# Substitutions in a minibinder directed at a Streptomyces SUKH-3 domain-containing protein

The target was a SUKH-3 domain-containing protein from Streptomyces.

Target sequence: MCTNALNDGSKLENLDIAIEERTDRMSAESKRPNLDDIEEALSLATSVQYGDLDVETICDKYREEGYEVTSHLHDFLEQYREITISWLYRGRSETELEISIEGALNEHPLRIAYYSKIAGKELLPVGMAFGDTTVLLSDDSDIFFGDVAGVQRVSHGFLPSMTALIADDWDKAYLIEG

Starting minibinder sequence: METAEEIDEKILEAMFKILRPMKELLDFLEERIFDNGGSGIYEIIYAAVKSQKRRLDSIQMEFLKERHRREKE

Predicted structure:
């Protein structure tokens, strides 16, 4: 505690640790500028959960994999990083979609590149859905799904896409290349 | 006569078209297993189809890597 400053070396080291921990915690808690919008748009989900990874840690992991972190991706992650959304798929069974660095980097970059070719747009992986599907973000904010069966376009914008998925009101057709 | 690139694209498209009904069958079986409390023939078919899908997924990935390797040459 700060008032018990009898051991200067130990206190200074503990203070540095406490400042760093507090800064990280406040960054995670304060960094969702659109939280009210998210909760309103997702009111029909069975749950919405938020993870603690900060945006800069996530960006570093993208760079380690060879992805460029554009301002577009950075802005997306500021809003939606480490969110897990669960809903009743077709009213029957619970399923989930996550925006997460683990889900995003689960797929090989060469397959991501091929998804981009199919879609005719630059796509970046941002998460995983249904346990086996890569969630992809285009440079014009469309949401796509990529898996071994192909590429699907969900909608324009993340929250409209989640609304469409929860309502089961989206075009499930796989894109025909080129 | 088709180019090598045209042939490769047809093979990749065919792989997606083979994998698509496998995925659809797995989704269908998963719902039946969930509804019926598990075991039996549906789980056997599910495990077999899932195993083959994983093998084809792996082959598709290796094909993409080989194409990339050839394009660099």
């Amino acid at each position: 505690m700060c008032t018990n400053a009898l051991n200067d070396g130990s206190k200074l080291e503990n203070l540095d640790i406490a400042i760093e921990e507090r800064t990280d915690r406040m960054s995670a808690e304060s960094k969702r500028p659109n939280l009210d919008d998210i909760e309103e748009a997702l009111s029909l989900a069975t749950s919405v959960q938020y993870g603690d990874l900060d945006v800069e840690t996530i960006c570093d992991k993208y760079r380690e994999e060879g992805y460029e972190v554009t301002s577009h991706l950075h802005d997306f992650l500021e809003q939606y990083r480490e969110i897990t959304i669960s809903w009743l798929y077709r009213g029957r069974s619970e399923t989930e979609l996550e925006i997460s660095i683990e889900g995003a980097l689960n797929e090989h970059p060469l397959r991501i590149a091929y998804y981009s070719k199919i879609a005719g747009k630059e796509l970046l992986p941002v998460g995983m859905a249904f346990g086996d599907t890569t969630v992809l973000l285009s440079d014009d904010s469309d949401i796509f799904f990529g898996d071994v069966a192909g590429v699907q376009r969900v909608s324009h914008g993340f929250l409209p896409s989640m609304t469409a998925l929860i309502a089961d009101d989206w075009d499930k057709a796989y894109l025909i290349e080129g | 006569m088709e180019t090598a690139e045209e042939i490769d694209e047809k093979i990749l498209e065919a792989m997606f078209k083979i994998l698509r009904p496998m995925k659809e069958l797995l989704d269908f079986l998963e719902e039946r297993i969930f509804d019926n409390g598990g075991s039996g023939i549906y789980e056997i078919i599910y495990a077999a189809v899932k195993s083959q899908k994983r093998r084809l997924d792996s082959i598709q990935m290796e094909f993409l890597k080989e194409r990339h390797r050839r394009e660099k040459e």

All structures were computed, and every statement about binding rests on a prediction for the interface, not on a measurement.

## D35G

D35, on helix 1 of the binder, formed a salt bridge with target R92. The D35G variant was predicted to perform worse than the starting design, which remained the template.

G35 only grazed R92. Elsewhere, binder E9 lost its hydrogen bond to target Y114, and binder M61 its contact with target L110. Losing the charge pair probably contributed, although glycine may also have loosened the helix.

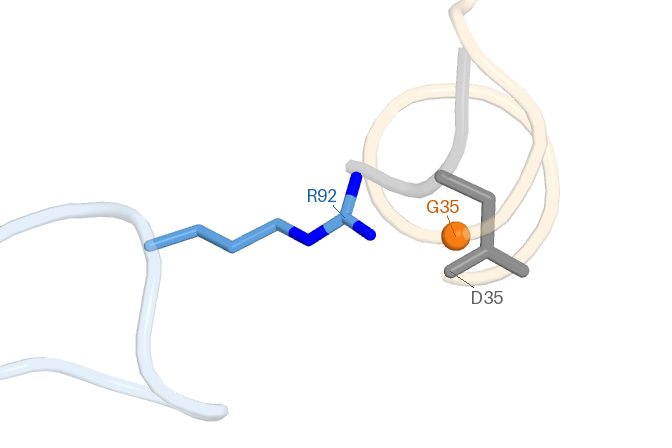
D35G near target R92, with the old binder laid onto the new pose; the old side chain is gray, the new one orange and target residues blue. These views use one predicted model apiece and draw its polar contacts as dashes; the text follows the consensus of the predictions, so the two can differ.

## F16Y + L64F

Binder F16, on helix 1, lay against target Y114, I118, V148, A149 and G150, while L64, on helix 2, rested on target R111 and Y114. With both substitutions applied, predicted binding was reduced, and the template was kept.

The variant could not be placed reliably on the target. A hydroxyl in a largely nonpolar site or a bulkier ring near Y114 might have fitted poorly, but the two effects were not separated.

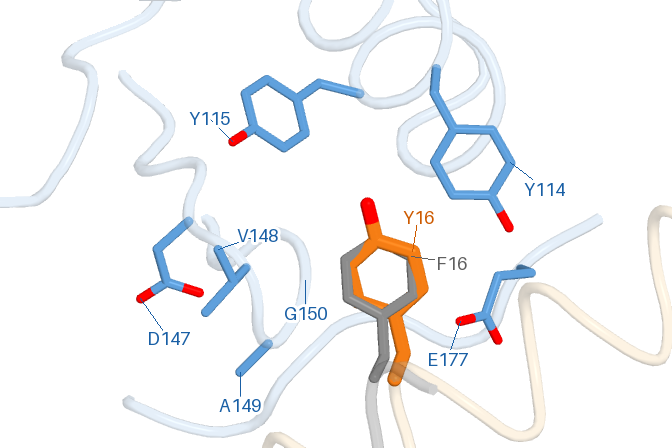
F16Y with target Y114, Y115, D147, V148, A149, G150 and E177.

## R67E + H68F

On binder helix 2, R67 made marginal contact with target Y114, and H68 leaned on target L110. When R67E + H68F was introduced, the computed verdict was impaired binding, so neither substitution was retained.

No dependable complex emerged. Phenylalanine would ordinarily suit a leucine neighbor, and the charge reversal affected a peripheral residue, so the earlier contacts offered no clear explanation.

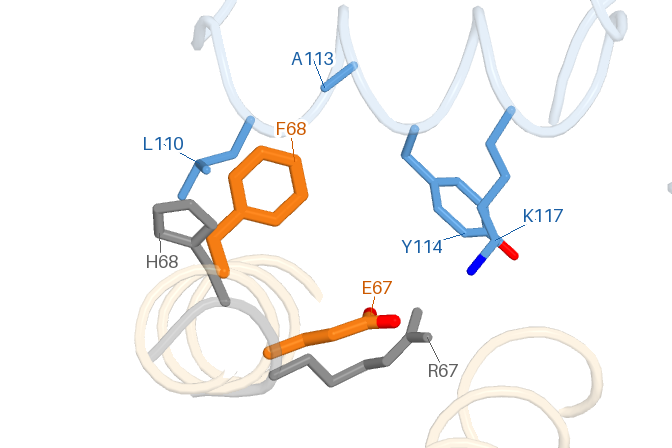
R67E and H68F with target L110, A113, Y114 and K117.

## L19F + M61E

Binder L19, on helix 1, touched target V148, and M61, on helix 2, lay across target H108, L110 and R111. L19F + M61E yielded a binder expected to grip the target far less firmly than the template, and it was dropped.

Its position on the target was uncertain. Phenylalanine may have crowded V148, or glutamate may have been a poor replacement for methionine beside L110. Either or both could have caused the decline.

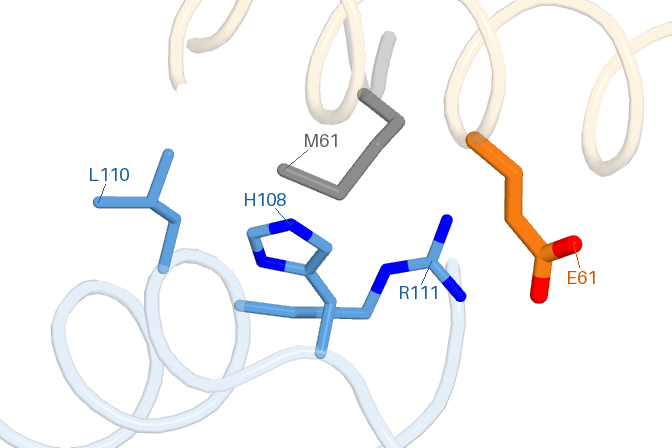
M61E with target H108, L110 and R111.

## E9D

Binder E9, on helix 1, formed a hydrogen bond to target Y114 and a salt bridge with K117, and sat near the like-charged target E177. With E9D, modelled binding held steady, and the template was unchanged.

The shorter D9 kept the salt bridge but neither bonded to Y114 nor approached E177. Binder K65 also lost contact with target H108. The hydrogen bond appeared dispensable, or its loss was offset by reduced repulsion.

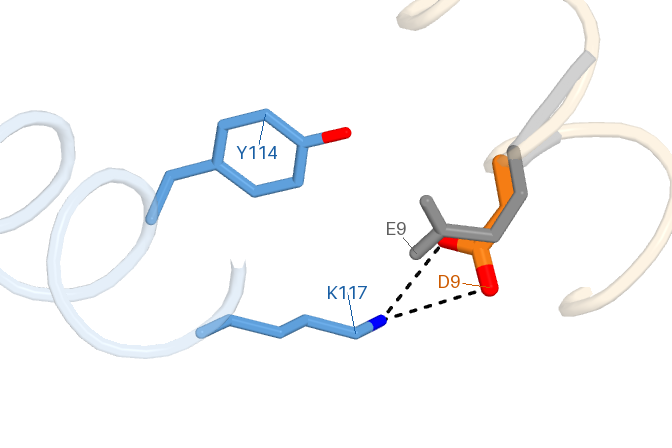
E9D with target Y114 and K117.

## E9Y

This substitution put an aromatic ring in place of the same binder glutamate, the partner of target Y114 and K117. The E9Y form performed worse than the template in the prediction and was not carried forward.

No trustworthy binding geometry was obtained. Tyrosine both removed the charge and added bulk, and the ring may have been hard to accommodate beside Y114.

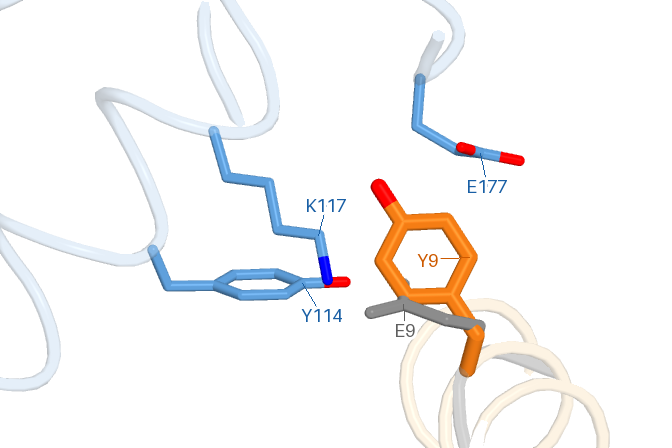
E9Y with target Y114, K117 and E177, the variant laid onto the earlier design's pose.

## R20S

Binder R20, on helix 1, donated a hydrogen bond to the backbone of target A149 and lay against A149 and Y174. With R20S applied, binding was predicted to be reduced, and arginine was kept.

The model did not settle on a reliable arrangement. Serine was probably too short to reach this target loop region, where arginine had offered both a long aliphatic stem and a polar tip.

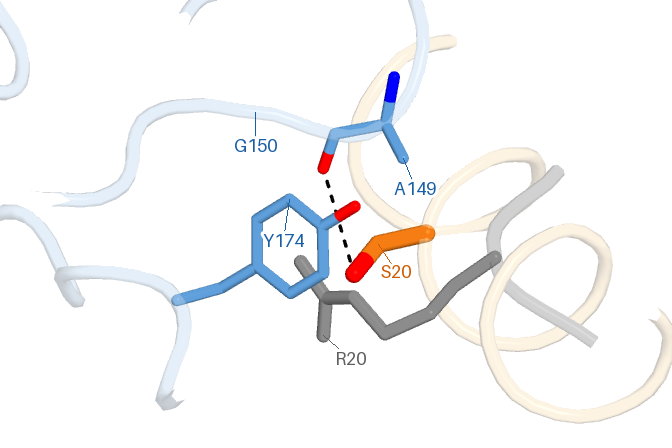
R20S with target A149, G150 and Y174.

## K65D

Binder K65, on helix 2, rested against target H108 and L110. Once K65D was introduced, the prediction was for impaired binding, and the template stood.

The variant's placement was unresolved. Aspartate lacks the hydrocarbon stretch with which lysine can cover such neighbors, and its negative charge may have been unwelcome near target E107.

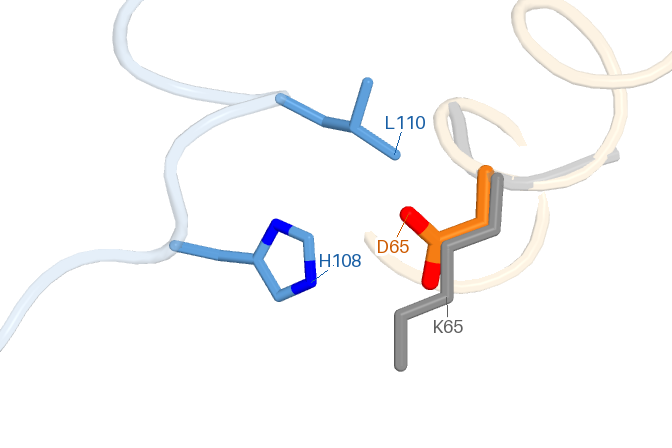
K65D with target H108 and L110, the variant laid onto the earlier design's pose.

## L19G

This substitution removed the side chain of binder L19, which had touched target V148. L19G yielded a binder predicted to grip the target far more firmly, and it became the template.

G19 itself only skimmed target V148 and A149, but helix 2 gained contacts. Binder K53 formed a salt bridge with target D132, L56 met V148, and Q60 hydrogen-bonded to the V148 backbone. Binder F16 lost target I118, and K65 drew back from target L110.

Removing leucine apparently let the V148 loop settle more closely against the two helices. That reading also fitted the large predicted decline with L19F + M61E, although that pair did not isolate position 19.

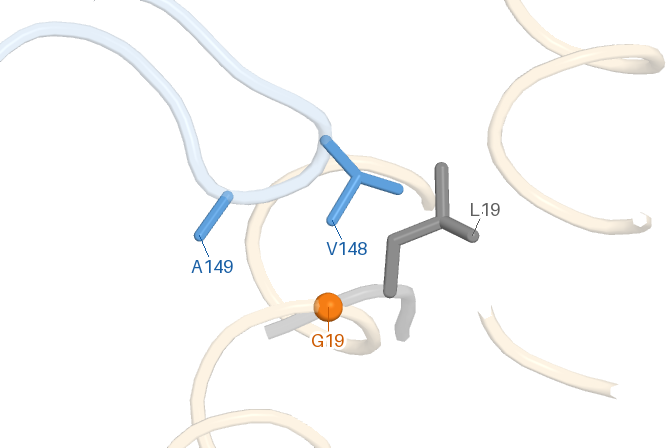
L19G with target V148 and A149.

## E62A

Binder E62, on helix 2, had no persistent contact with the target. With E62A, binding held steady according to the model, and the L19G template was retained.

A62 made no lasting contact either. Binder K23 gained contact with target A149, and binder R32 no longer sat near the like-charged target R92. Position 62 seemed to contribute little to recognition.

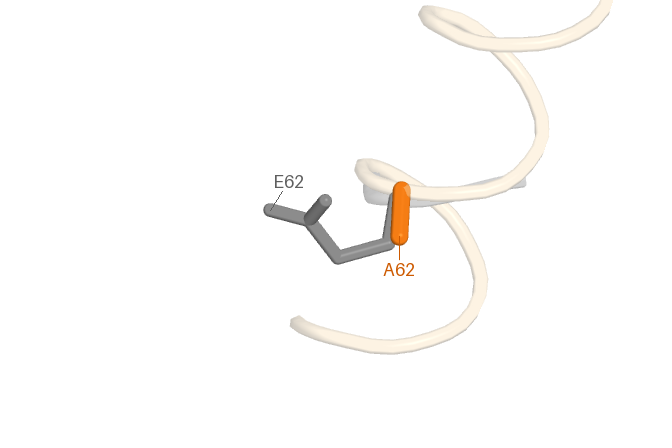
E62A, with no target residue close enough to be drawn.

## R20L + M61D

In the template, binder R20 engaged target A149 and Y174, while M61 touched target H108 and L110. The R20L + M61D form was predicted to perform far worse than the template and was discarded.

No credible complex was found. Leucine could not supply arginine's hydrogen bond, and aspartate placed a negative charge near target E107 and the nonpolar L110. The result echoed both R20S and the variant containing M61E, but could not be assigned to either substitution.

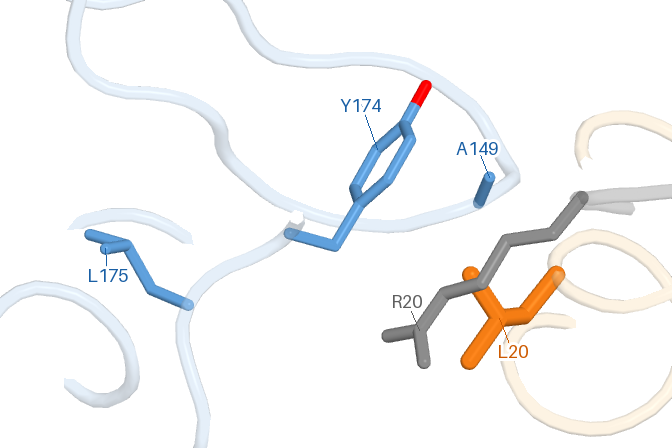
R20L with target A149, Y174 and L175.

## E9A + E13K

Binder E9 contacted target Y114 and K117 and lay near E177, while E13, a turn along helix 1, only brushed target Y114 and E177. With E9A + E13K applied, predicted binding was maintained, and the template did not change.

A9 had no stable target contact, K13 lay against E177, and binder K23 gained contact with target A149. Either the K117 salt bridge mattered little, or replacing acidic residues near E177 compensated for it. Tolerance of alanine here suggested that bulk had been part of the problem with E9Y.

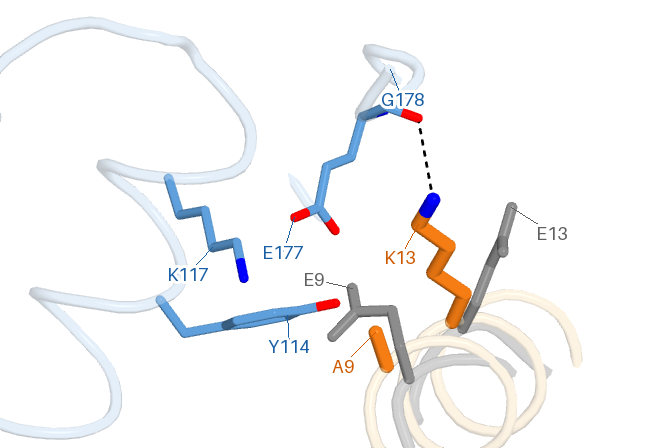
E9A and E13K with target Y114, K117, E177 and G178.

## M61T + K65I

On helix 2, binder M61 touched target H108 and L110, both of which K65 now only grazed. When M61T + K65I was introduced, the computed verdict was improved binding, and this variant, which retained L19G, became the template.

T61 hydrogen-bonded to target E107 and R111 and kept contact with H108, though not L110. I65 lay against H108. Binder F16 and Q60 gained packing against target R111, while binder E9 lost its hydrogen bond to target Y114.

A small, neutral hydroxyl could plausibly serve both oppositely charged target residues, whereas the acids tried at 61 might have repelled E107. Isoleucine offered nonpolar surface that aspartate at 65 had lacked. Neither substitution was tested alone, so the credit belonged to the pair.

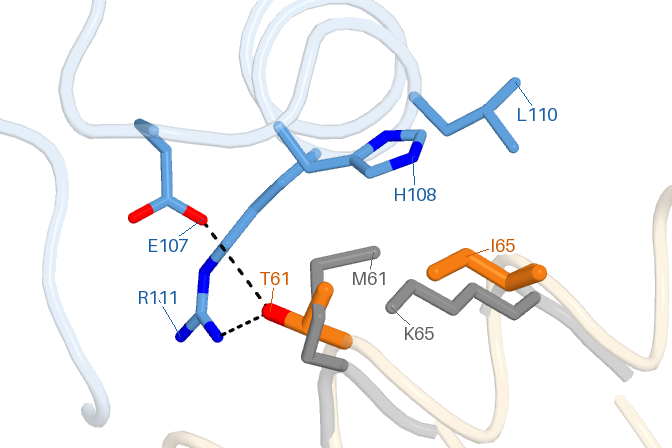
M61T and K65I with target E107, H108, L110 and R111.

## F34Y

Binder F34, on helix 1, lay against R92 on a target strand. F34Y yielded a binder expected to grip the target about as firmly as the template, and it was not adopted.

Y34 kept the same contact. The ring presumably supplied the interaction with arginine, and the added hydroxyl found no evident target partner.

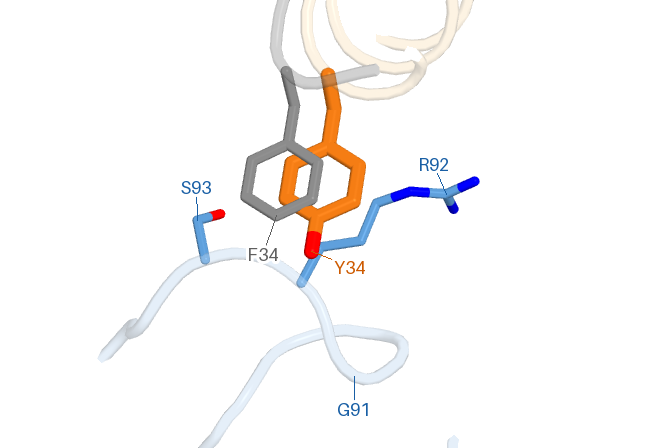
F34Y with target G91, R92 and S93.

## Q52A

Binder Q52, on helix 2, made no sustained contact with the target. With Q52A, computed binding held steady, and the template was kept.

A52 likewise stayed clear of the target. As at position 62, helix-compatible alanine seemed to be tolerated outside the interface.

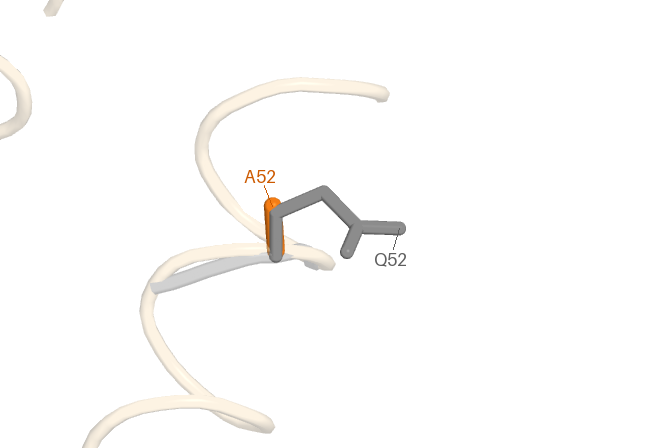
Q52A, with no target residue close enough to be drawn.

## D57E

Binder D57, on helix 2, engaged target R111 through a salt bridge and a hydrogen bond from its own backbone. It also touched target V148 and sat near the like-charged E107. The D57E form was predicted to perform on a par with the template, which remained in place.

E57 kept the backbone bond and the V148 contact but lost both the salt bridge and the proximity to E107. The lost attraction and the relieved repulsion may have roughly cancelled.

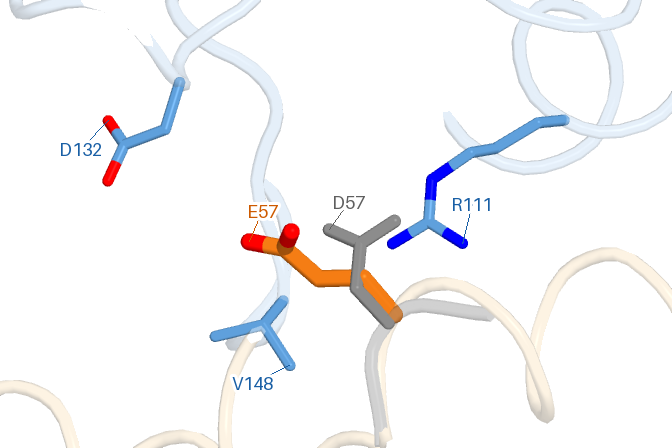
D57E with target R111, D132 and V148.

## D57L

This substitution removed the charge from binder D57, which lay among target E107, R111 and V148. With D57L applied, modelled binding was maintained, and the template again stood.

L57 preserved the backbone hydrogen bond to R111 and made contact with both R111 and V148. Binder E9 regained its hydrogen bond to target Y114. Together with D57E, this suggested that the shared backbone bond and packing mattered more than the charge.

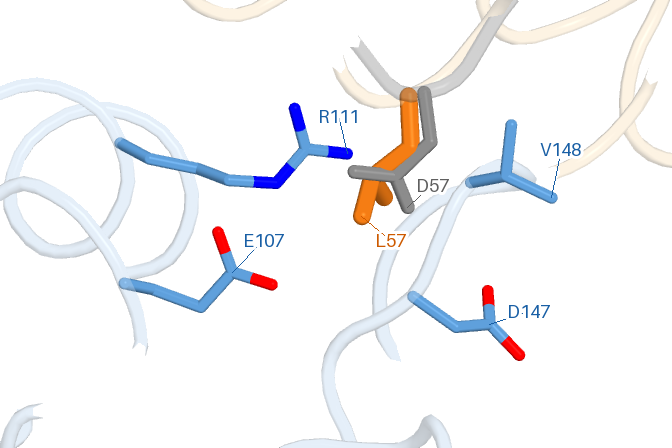
D57L with target E107, R111, D147 and V148.

## Final design and target preferences

The best design carried L19G + M61T + K65I. It was predicted to bind far better than the starting design, and its interface was modelled with confidence.

Final sequence: METAEEIDEKILEAMFKIGRPMKELLDFLEERIFDNGGSGIYEIIYAAVKSQKRRLDSIQTEFLIERHRREKE

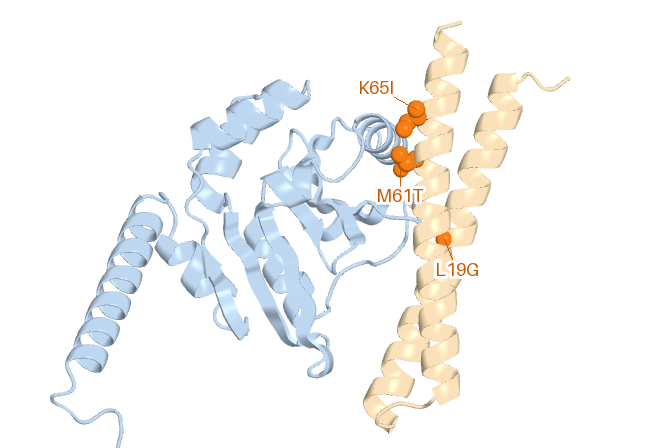
The final complex, with the target pale blue, the binder pale orange and side chains that differ from the start shown as orange spheres.

The predictions favored a binder fitted closely around target V148 and the helix bearing R111 and Y114. Binder F16 spanned both regions, with L12 and L64 covering Y114, L56 meeting V148, and Q60 bonding to R111 and the V148 backbone. The clearest predicted gain came from glycine at 19, which apparently made room for the V148 loop. Small, polar threonine at 61 with nonpolar isoleucine at 65 suited the target's E107 to R111 segment.

Around this core, the predictions favored arginine at 20 beside target Y174 and aspartate at 35 opposite target R92. Binder K23, E31 and K53 formed salt bridges with target D147, R90 and D132, respectively, but were never varied. Position 34 accepted either aromatic residue tried, 57 accepted an acid or leucine, and 52 and 62 tolerated alanine.

The predictions argued against bulk at 19, tyrosine at 9, serine at 20, glycine at 35 and aspartate at 65. Acids at 61, leucine at 20, F16Y + L64F and R67E + H68F were also disfavored, although that evidence came only from paired substitutions.